A designed minibinder against an algal pentapeptide repeat protein

The target is a pentapeptide repeat-containing protein from the Mamiellaceae, a family of green algae; the sequence shown may be one domain of it. The binder is a minibinder of 67 residues.

Target sequence: MVAGALTLTSCGPAAAEAGQKPPPVIDMPGGCTLEALDLFKDTRAKFSLEVGTGALPEAVLDLGGCDYSGQDLSGKILSGVIATGANFSNATLVGAEMSRAKGQDAIFTGADMRSVNAYEVNFGGSDLTNVDFDNAILTNARFGKGKGGEWAKLGGANWEGALLSSSDAQRVCENPTVDDYGKAILGCK

Starting binder sequence: SIDQSVKDLKIMVVDYAHKNGKPELFSFHNLSNKEFIEELKKWLEKQGDSEELKEIREKIEQIEKMQ

The two are predicted to dock like this:
Amino acid sequence: MVAGALTLTSCGPAAAEAGQKPPPVIDMPGGCTLEALDLFKDTRAKFSLEVGTGALPEAVLDLGGCDYSGQDLSGKILSGVIATGANFSNATLVGAEMSRAKGQDAIFTGADMRSVNAYEVNFGGSDLTNVDFDNAILTNARFGKGKGGEWAKLGGANWEGALLSSSDAQRVCENPTVDDYGKAILGCK
Amino acid sequence: SIDQSVKDLKIMVVDYAHKNGKPELFSFHNLSNKEFIEELKKWLEKQGDSEELKEIREKIEQIEKMQ
Repeated sequence: MVAGALTLTSCGPAAAEAGQKPPPVIDMPGGCTLEALDLFKDTRAKFSLEVGTGALPEAVLDLGGCDYSGQDLSGKILSGVIATGANFSNATLVGAEMSRAKGQDAIFTGADMRSVNAYEVNFGGSDLTNVDFDNAILTNARFGKGKGGEWAKLGGANWEGALLSSSDAQRVCENPTVDDYGKAILGCK
Repeated sequence: SIDQSVKDLKIMVVDYAHKNGKPELFSFHNLSNKEFIEELKKWLEKQGDSEELKEIREKIEQIEKMQ
């Protein structure tokens, strides 16, 4: 009983001792199979739904080290996952639900992300070279620097039809890797 | 243009859906402009009033006046 007895136990990464335990982070049991991506999907979908209510997911799925290159992830529920370091190069993510995922330093090179729900996803430092964002939800998504300080790579990405506000678009324009075509679509100055 | 106004409405709806926990709206942006307006109006008939929904209804009226 930390809060009731003493305050000296406020040390350590269990910062949720002040009010609430953080959900456990779970590595991919049984490997990085497509079936394993369905683990806790109902809880992850609720997390996306209930963020305005303060609800927490049952667990956070960590996809680090997983290689999904070239695979079909269409319509998968990836909301709230940790995708740092995961490889989605040339994957099909059409219509996937990945709102609020942590995509820092992930590899999406050449991925088909048409119609993806990437609301509030952090793509900092990720490789998004040649990604197709046509009709994707990118509202409040971030495309800044990754954990090593490198910018997300946006060369060749398709922004046509992407849903972002003018303020979102101008934040993307701050990334120096946006090419001339992307600048025209996003309205960069 | 009508296309830009519908895009602006889609952004308003997406933001509303994520802030208010309305996952039934997450896929509405995939609809054609006509289908989007039709399905959004059907959904709105089942909702109460709020300032956010008032803005959405007003945007729909604005778009419909452009036709």

In what follows, both the structures and the effects on binding were computed, and none of them was measured.

The site on the target was built mostly from loops. It ran from Gly52 and Thr53, in a helix, past Glu97, Ser99 and Arg100, through Ser115, Val116, Asn117 and Tyr119, to Asn135, Ala136, Ile137, Thr139 and Asn140, and ended at Leu163, Leu164 and Ser165. It therefore offered greasy patches (Ile137, Leu163, Leu164) beside polar groups (Asn117, Asn135) and an aromatic ring (Tyr119).

The starting binder met this surface with its first two helices. In helix 1, Lys7, Lys10 and Ile11 lay against the target's Leu163, and Ile11 also reached Leu164 and Ser165. Val14 sat on Tyr119 and Ile137, Asp15 hydrogen-bonded to Tyr119, and His18 hydrogen-bonded to Asn117 while resting on Tyr119. In helix 2, His29 hydrogen-bonded to the backbone of Asn135 and covered Ile137 and Leu163, while Asn30 hydrogen-bonded to Asn135. Each design below was compared with the parent sequence, meaning the best binder found up to that point.

The first design carried K19P, near the end of helix 1. Under K19P, binding to the target was predicted to be far worse, and the parent sequence stayed as it was. Lys19 had made only light contact with the target's Gly52 and Tyr119, so lost contacts alone hardly explain the size of the drop. Proline fits poorly inside a helix, which may be why the model could no longer place this residue with confidence.

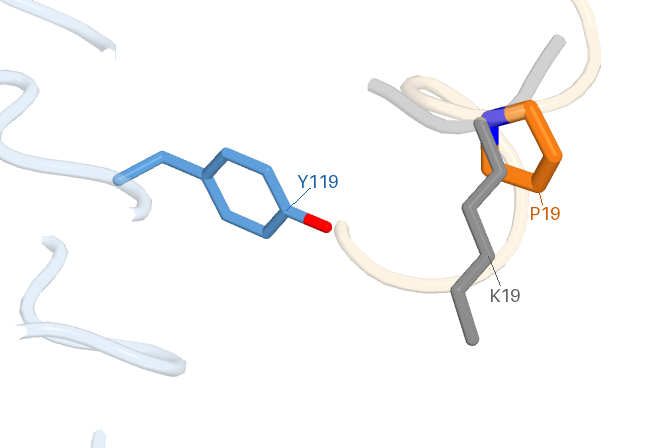
Close-up of K19P, with the old side chain in gray, the new one in orange and the target's Tyr119 in blue. The close-ups each come from a single predicted structure, whose polar contacts are dashed; the text follows the consensus of the predictions, so the two can differ.

The binder was next changed by N30Q, in helix 2. What followed for binding was a predicted enhancement, so Gln30 was carried forward. The contacts do not explain this well: Asn30's hydrogen bond to the target's Asn135 disappeared, and Gln30 made only light contact with Ser115 and Asn135. Glutamine keeps the same polar group on a longer side chain, which may have helped it reach towards Ser115.

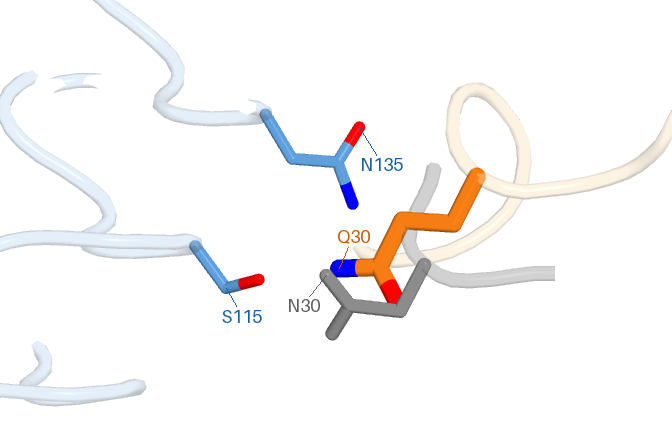
Close-up of N30Q beside the target's Ser115 and Asn135.

Next came I11F, in the middle of helix 1: against the target, a predicted regression from the parent sequence, which was kept. Ile11 had rested on the target's Leu163, Leu164 and Ser165. Phe11 kept the last two but lost Leu163, and neighboring Lys10 lost its contact with Leu163 as well. The larger aromatic ring was probably too bulky for this spot.

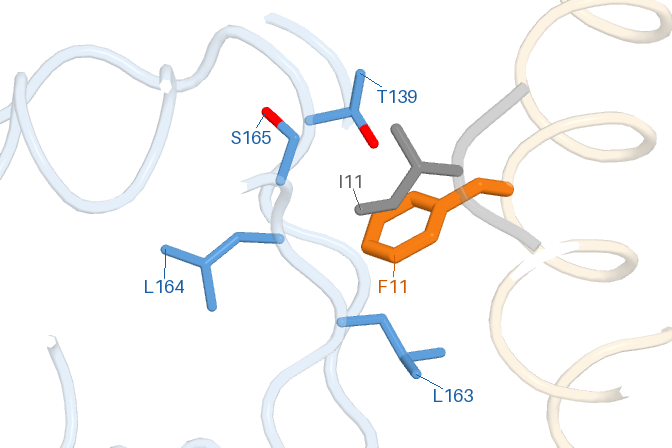
Close-up of I11F near the target's Thr139, Leu163, Leu164 and Ser165.

The following design combined K10H/I11V/K19L, all in helix 1. Under these three substitutions, binding to the target was predicted to be worse, and none was kept. His10 still lay against the target's Leu163, as Lys10 had. Val11, smaller than isoleucine, no longer reached Leu163 and met Leu164 and Ser165 only lightly. Leu19 kept a light contact with Tyr119 but lost the one Lys19 had with Arg100. The thinner contact at position 11 may have contributed, but the design cannot separate the three effects.

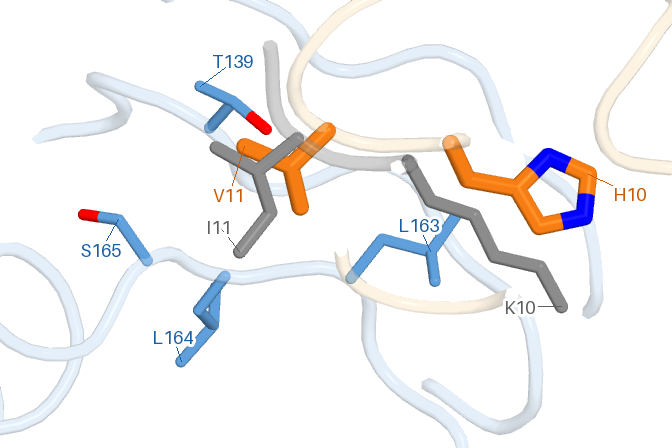
Close-up of I11V and K10H near the target's Thr139, Leu163, Leu164 and Ser165.

The binder was then changed by H29P, in helix 2. What followed for binding was a predicted enhancement, and Pro29 joined Gln30 in the parent sequence. The histidine's hydrogen bond to the backbone of the target's Asn135 was lost, but Pro29 still covered Ile137 and Leu163. Next to it, Gln30 now hydrogen-bonded to the backbones of Ser115 and Asn135 and packed against Ser115. A compact nonpolar residue seems to suit the greasy patch, with the polar contacts passing to Gln30.

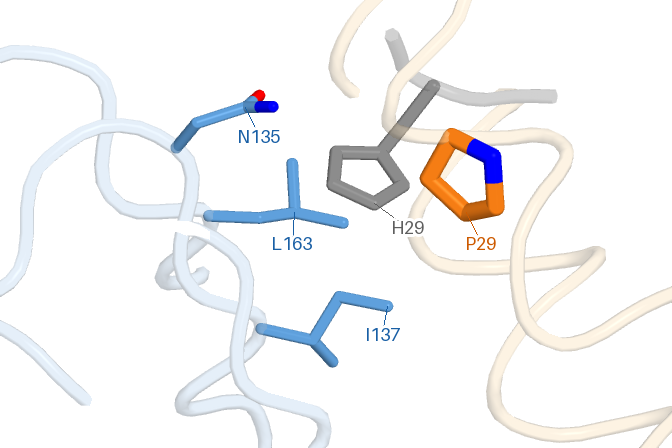
Close-up of H29P beside the target's Asn135, Ile137 and Leu163.

The next substitution was K46E, in helix 3: against the target, about no predicted change from the parent sequence, which stayed in place. Neither Lys46 nor Glu46 held a steady contact with the target, so reversing the charge there had little to act on.

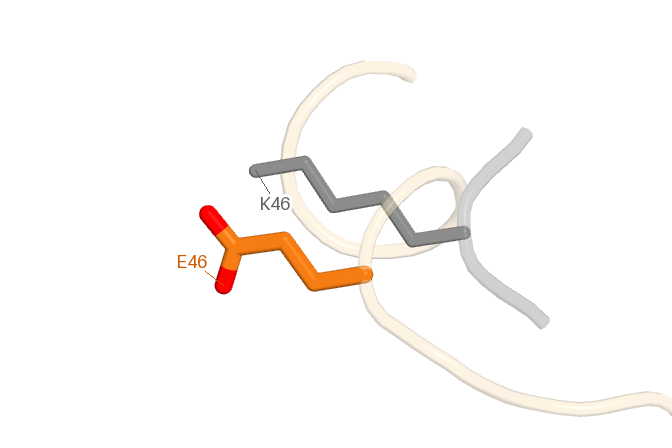
Close-up of K46E, where no target residue is close enough to be drawn.

D49E altered the loop after helix 3. Under D49E, binding to the target was predicted to be about the same, and the parent sequence was kept. Both side chains are negatively charged, and neither touched the target steadily.

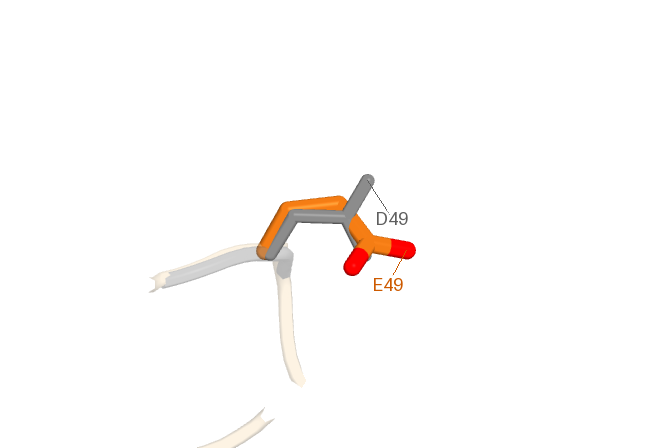
Close-up of D49E, with the old binder laid onto the new pose and no target residue close enough to be drawn.

The binder was then changed by Q4E/F28Y/P29N, the first in helix 1 and the other two in helix 2. What followed for binding was close to no net effect in the prediction, and none of the three was carried forward. Positions 4 and 28 had no steady contact with the target before or after. Asn29 gained a hydrogen bond to the backbone of the target's Asn135 and stayed on Ile137, but lost Leu163. Val14 picked up Leu163, while Gln30 gave up its packing on Asn135 and Ile137 and exchanged its hydrogen bond to the backbone of Ser115 for one to that residue's side chain. These gains and losses may roughly have cancelled.

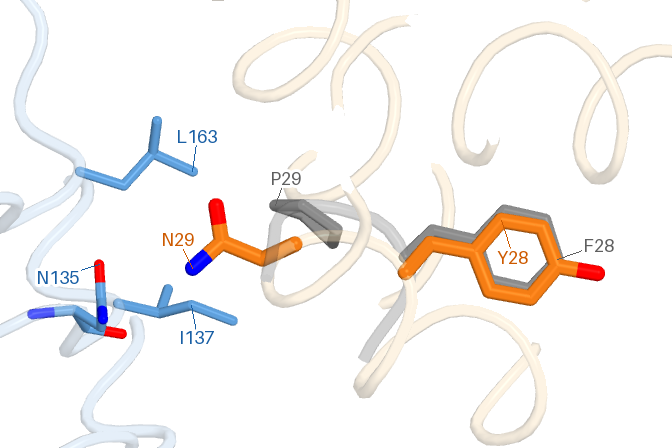
Close-up of P29N and F28Y near the target's Asn135, Ile137 and Leu163.

S32E lay in the loop after helix 2: against the target, about no predicted change from the parent sequence, which was retained. Neither Ser32 nor Glu32 touched the target steadily. Pro23, elsewhere in the binder, gained a contact with the target's Thr53, apparently without much consequence.

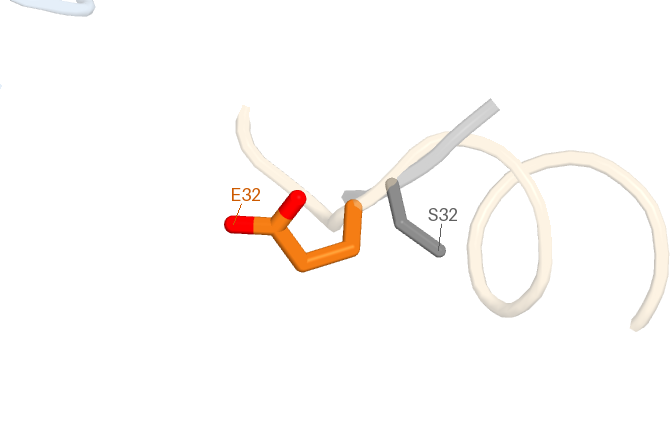
Close-up of S32E, where no target residue is close enough to be drawn.

The next design carried H18T, towards the end of helix 1. Under H18T, binding to the target was predicted to be far worse, and His18 was kept. In the parent sequence His18 hydrogen-bonded to the target's Asn117, rested on Tyr119, and made a hydrogen bond to Arg100 through its own backbone. Thr18 kept only the contact with Tyr119. The binder also shifted on the target, and Phe26 lost Glu97. Threonine, smaller and without an aromatic ring, probably could not fill histidine's place.

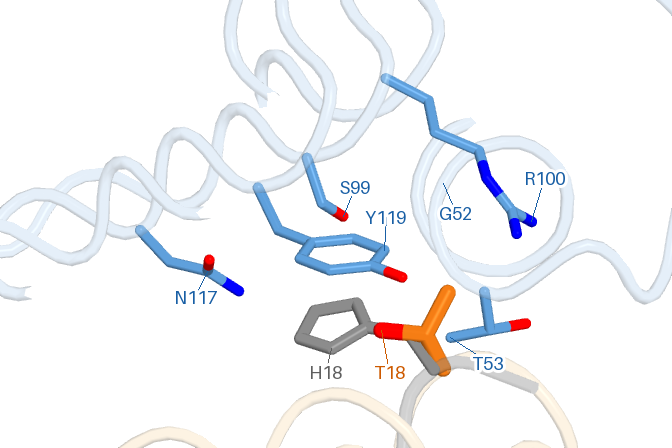
Close-up of H18T near the target's Gly52, Thr53, Ser99, Arg100, Asn117 and Tyr119.

The binder was then changed by K7M/V14Q/Q30S, the first two in helix 1 and the third in helix 2. What followed for binding was a large predicted impairment, and all three were dropped. Lys7 had hydrogen-bonded to the backbone of the target's Leu164, whereas Met7 only grazed Ala162. Val14 had covered Tyr119, Ile137 and Thr139, and Gln14 kept only Ile137. Gln30's hydrogen bonds to the backbones of Ser115 and Asn135, and its packing there and on Ile137, vanished with Ser30. With contacts lost at all three positions, this design alone cannot divide the blame.

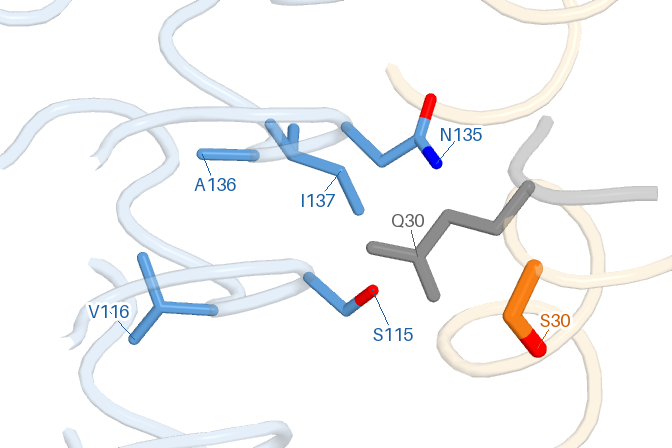
Close-up of Q30S near the target's Ser115, Val116, Asn135, Ala136 and Ile137.

Q30G changed position 30 alone: against the target, a predicted regression from the parent sequence, so Gln30 stayed. Gly30 made no steady contact with the target, and everything Gln30 had done at Ser115, Asn135 and Ile137 was gone. Glycine has no side chain to do that work, which probably accounts for the loss.

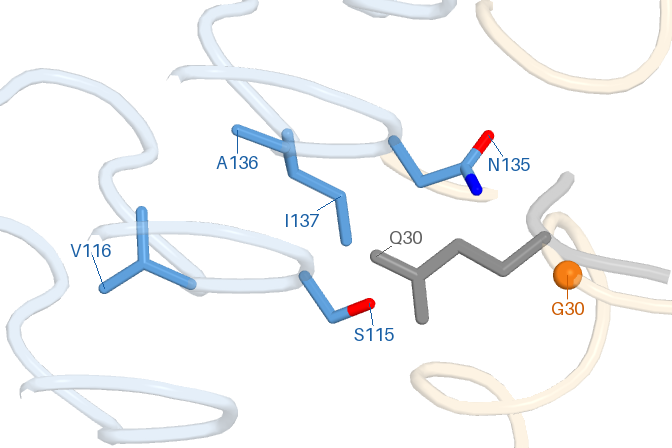
Close-up of Q30G near the target's Ser115, Val116, Asn135, Ala136 and Ile137.

The next design combined Q4E/F28I/S32E, in helix 1, helix 2 and the loop after it. Under these substitutions, binding to the target was predicted to be better, and all three were carried forward. None of the changed residues touched the target steadily. Elsewhere, Pro23 gained Thr53 and Gln30 added a hydrogen bond from its own backbone to Asn135, while Pro29 lost Leu163. These small shifts do not clearly explain the gain. S32E alone had made about no difference, and F28I was never tried by itself, so the credit stays with the group.

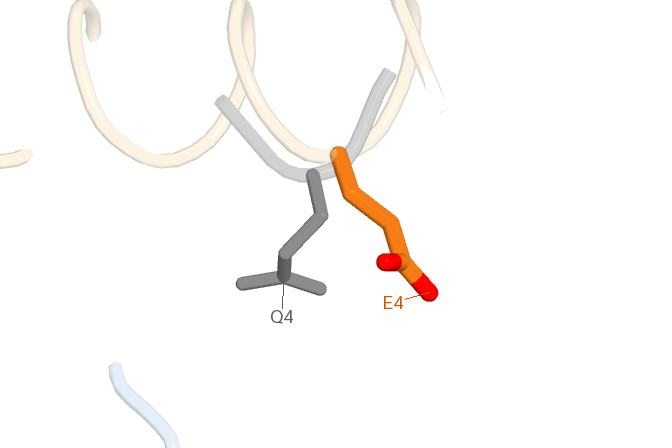
Close-up of Q4E, where no target residue is close enough to be drawn.

The binder was then changed by D15V/H18M/K19V, all in helix 1. What followed for binding was a large predicted impairment, and the parent sequence stood. Asp15 had lightly touched the target's Tyr119, Thr139 and Asn140, His18 had held Asn117, Arg100 and Tyr119, and Lys19 had brushed Arg100 and Tyr119. None of the three replacements could be placed with confidence. All of them are nonpolar, which may suit this partly polar area badly, though their shares cannot be told apart here.

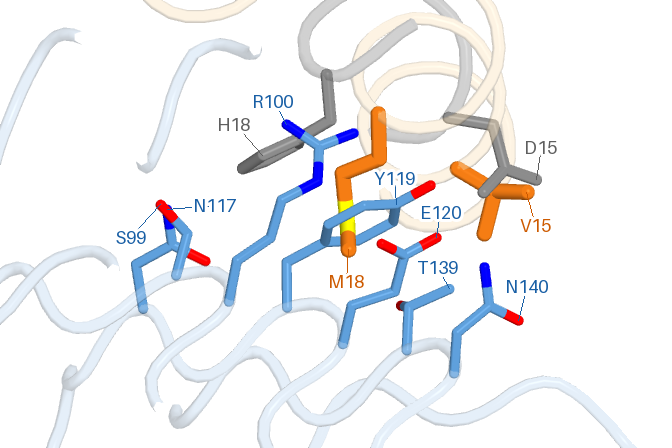
Close-up of H18M and D15V, with the variant laid onto the earlier design's pose, near the target's Ser99, Arg100, Asn117, Tyr119, Glu120, Thr139 and Asn140.

D15I tested position 15 by itself: against the target, a large predicted regression from the parent sequence, which again was kept. Asp15's contacts with the target's Tyr119, Thr139 and Asn140 were light, yet with Ile15 the model found no reliable placement. Exchanging a charged side chain for a greasy one was probably unfavorable beside these polar groups.

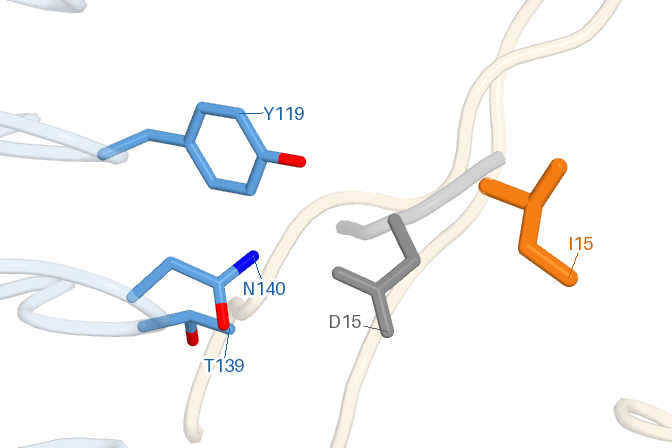
Close-up of D15I, with the variant laid onto the earlier design's pose, near the target's Tyr119, Thr139 and Asn140.

That was the last design. The overall best was the one that brought in Q4E/F28I/S32E on top of N30Q and H29P, and it was predicted to bind far better than the starting sequence.

Final binder sequence: SIDESVKDLKIMVVDYAHKNGKPELFSIPQLENKEFIEELKKWLEKQGDSEELKEIREKIEQIEKMQ

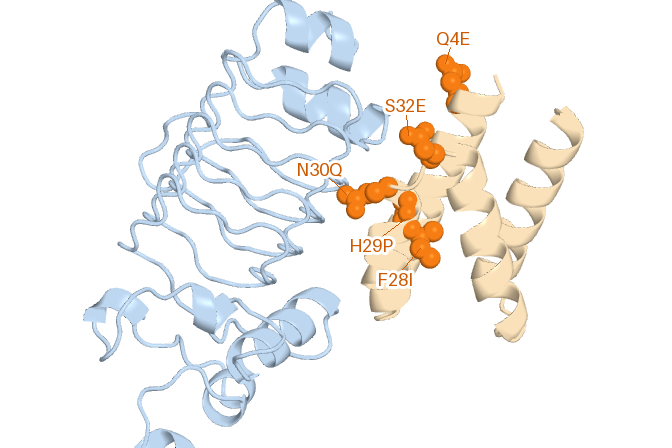
The whole final complex, with the target in pale blue, the binder in pale orange and the side chains that differ from the start as orange spheres.

Taken together, the predictions favor a binder that keeps helix 1 largely intact and lets helix 2 supply a long polar side chain. Position 18 favored histidine, which met the target's Asn117 and Tyr119; threonine alone was far worse. Position 15 favored aspartate, even though its contacts were light, and isoleucine there was far worse. Position 11 favored isoleucine against Leu163, Leu164 and Ser165: phenylalanine was worse, and valine was worse too, though only in company with other changes. Position 30 favored glutamine, which bridged Ser115 and Asn135; asparagine and glycine both did less well. Position 29 favored proline over histidine against Ile137, while asparagine, tried with two other changes, came out about level.

Lys7 and Val14 also made contacts worth preserving, though they were altered only together with Gln30, so their own weight is unknown. The predictions advise against proline at position 19, and against short side chains at 18 or 30. Away from the interface, single changes at 32, 46 and 49 mattered little, yet Q4E/F28I/S32E together helped for reasons the contacts leave open.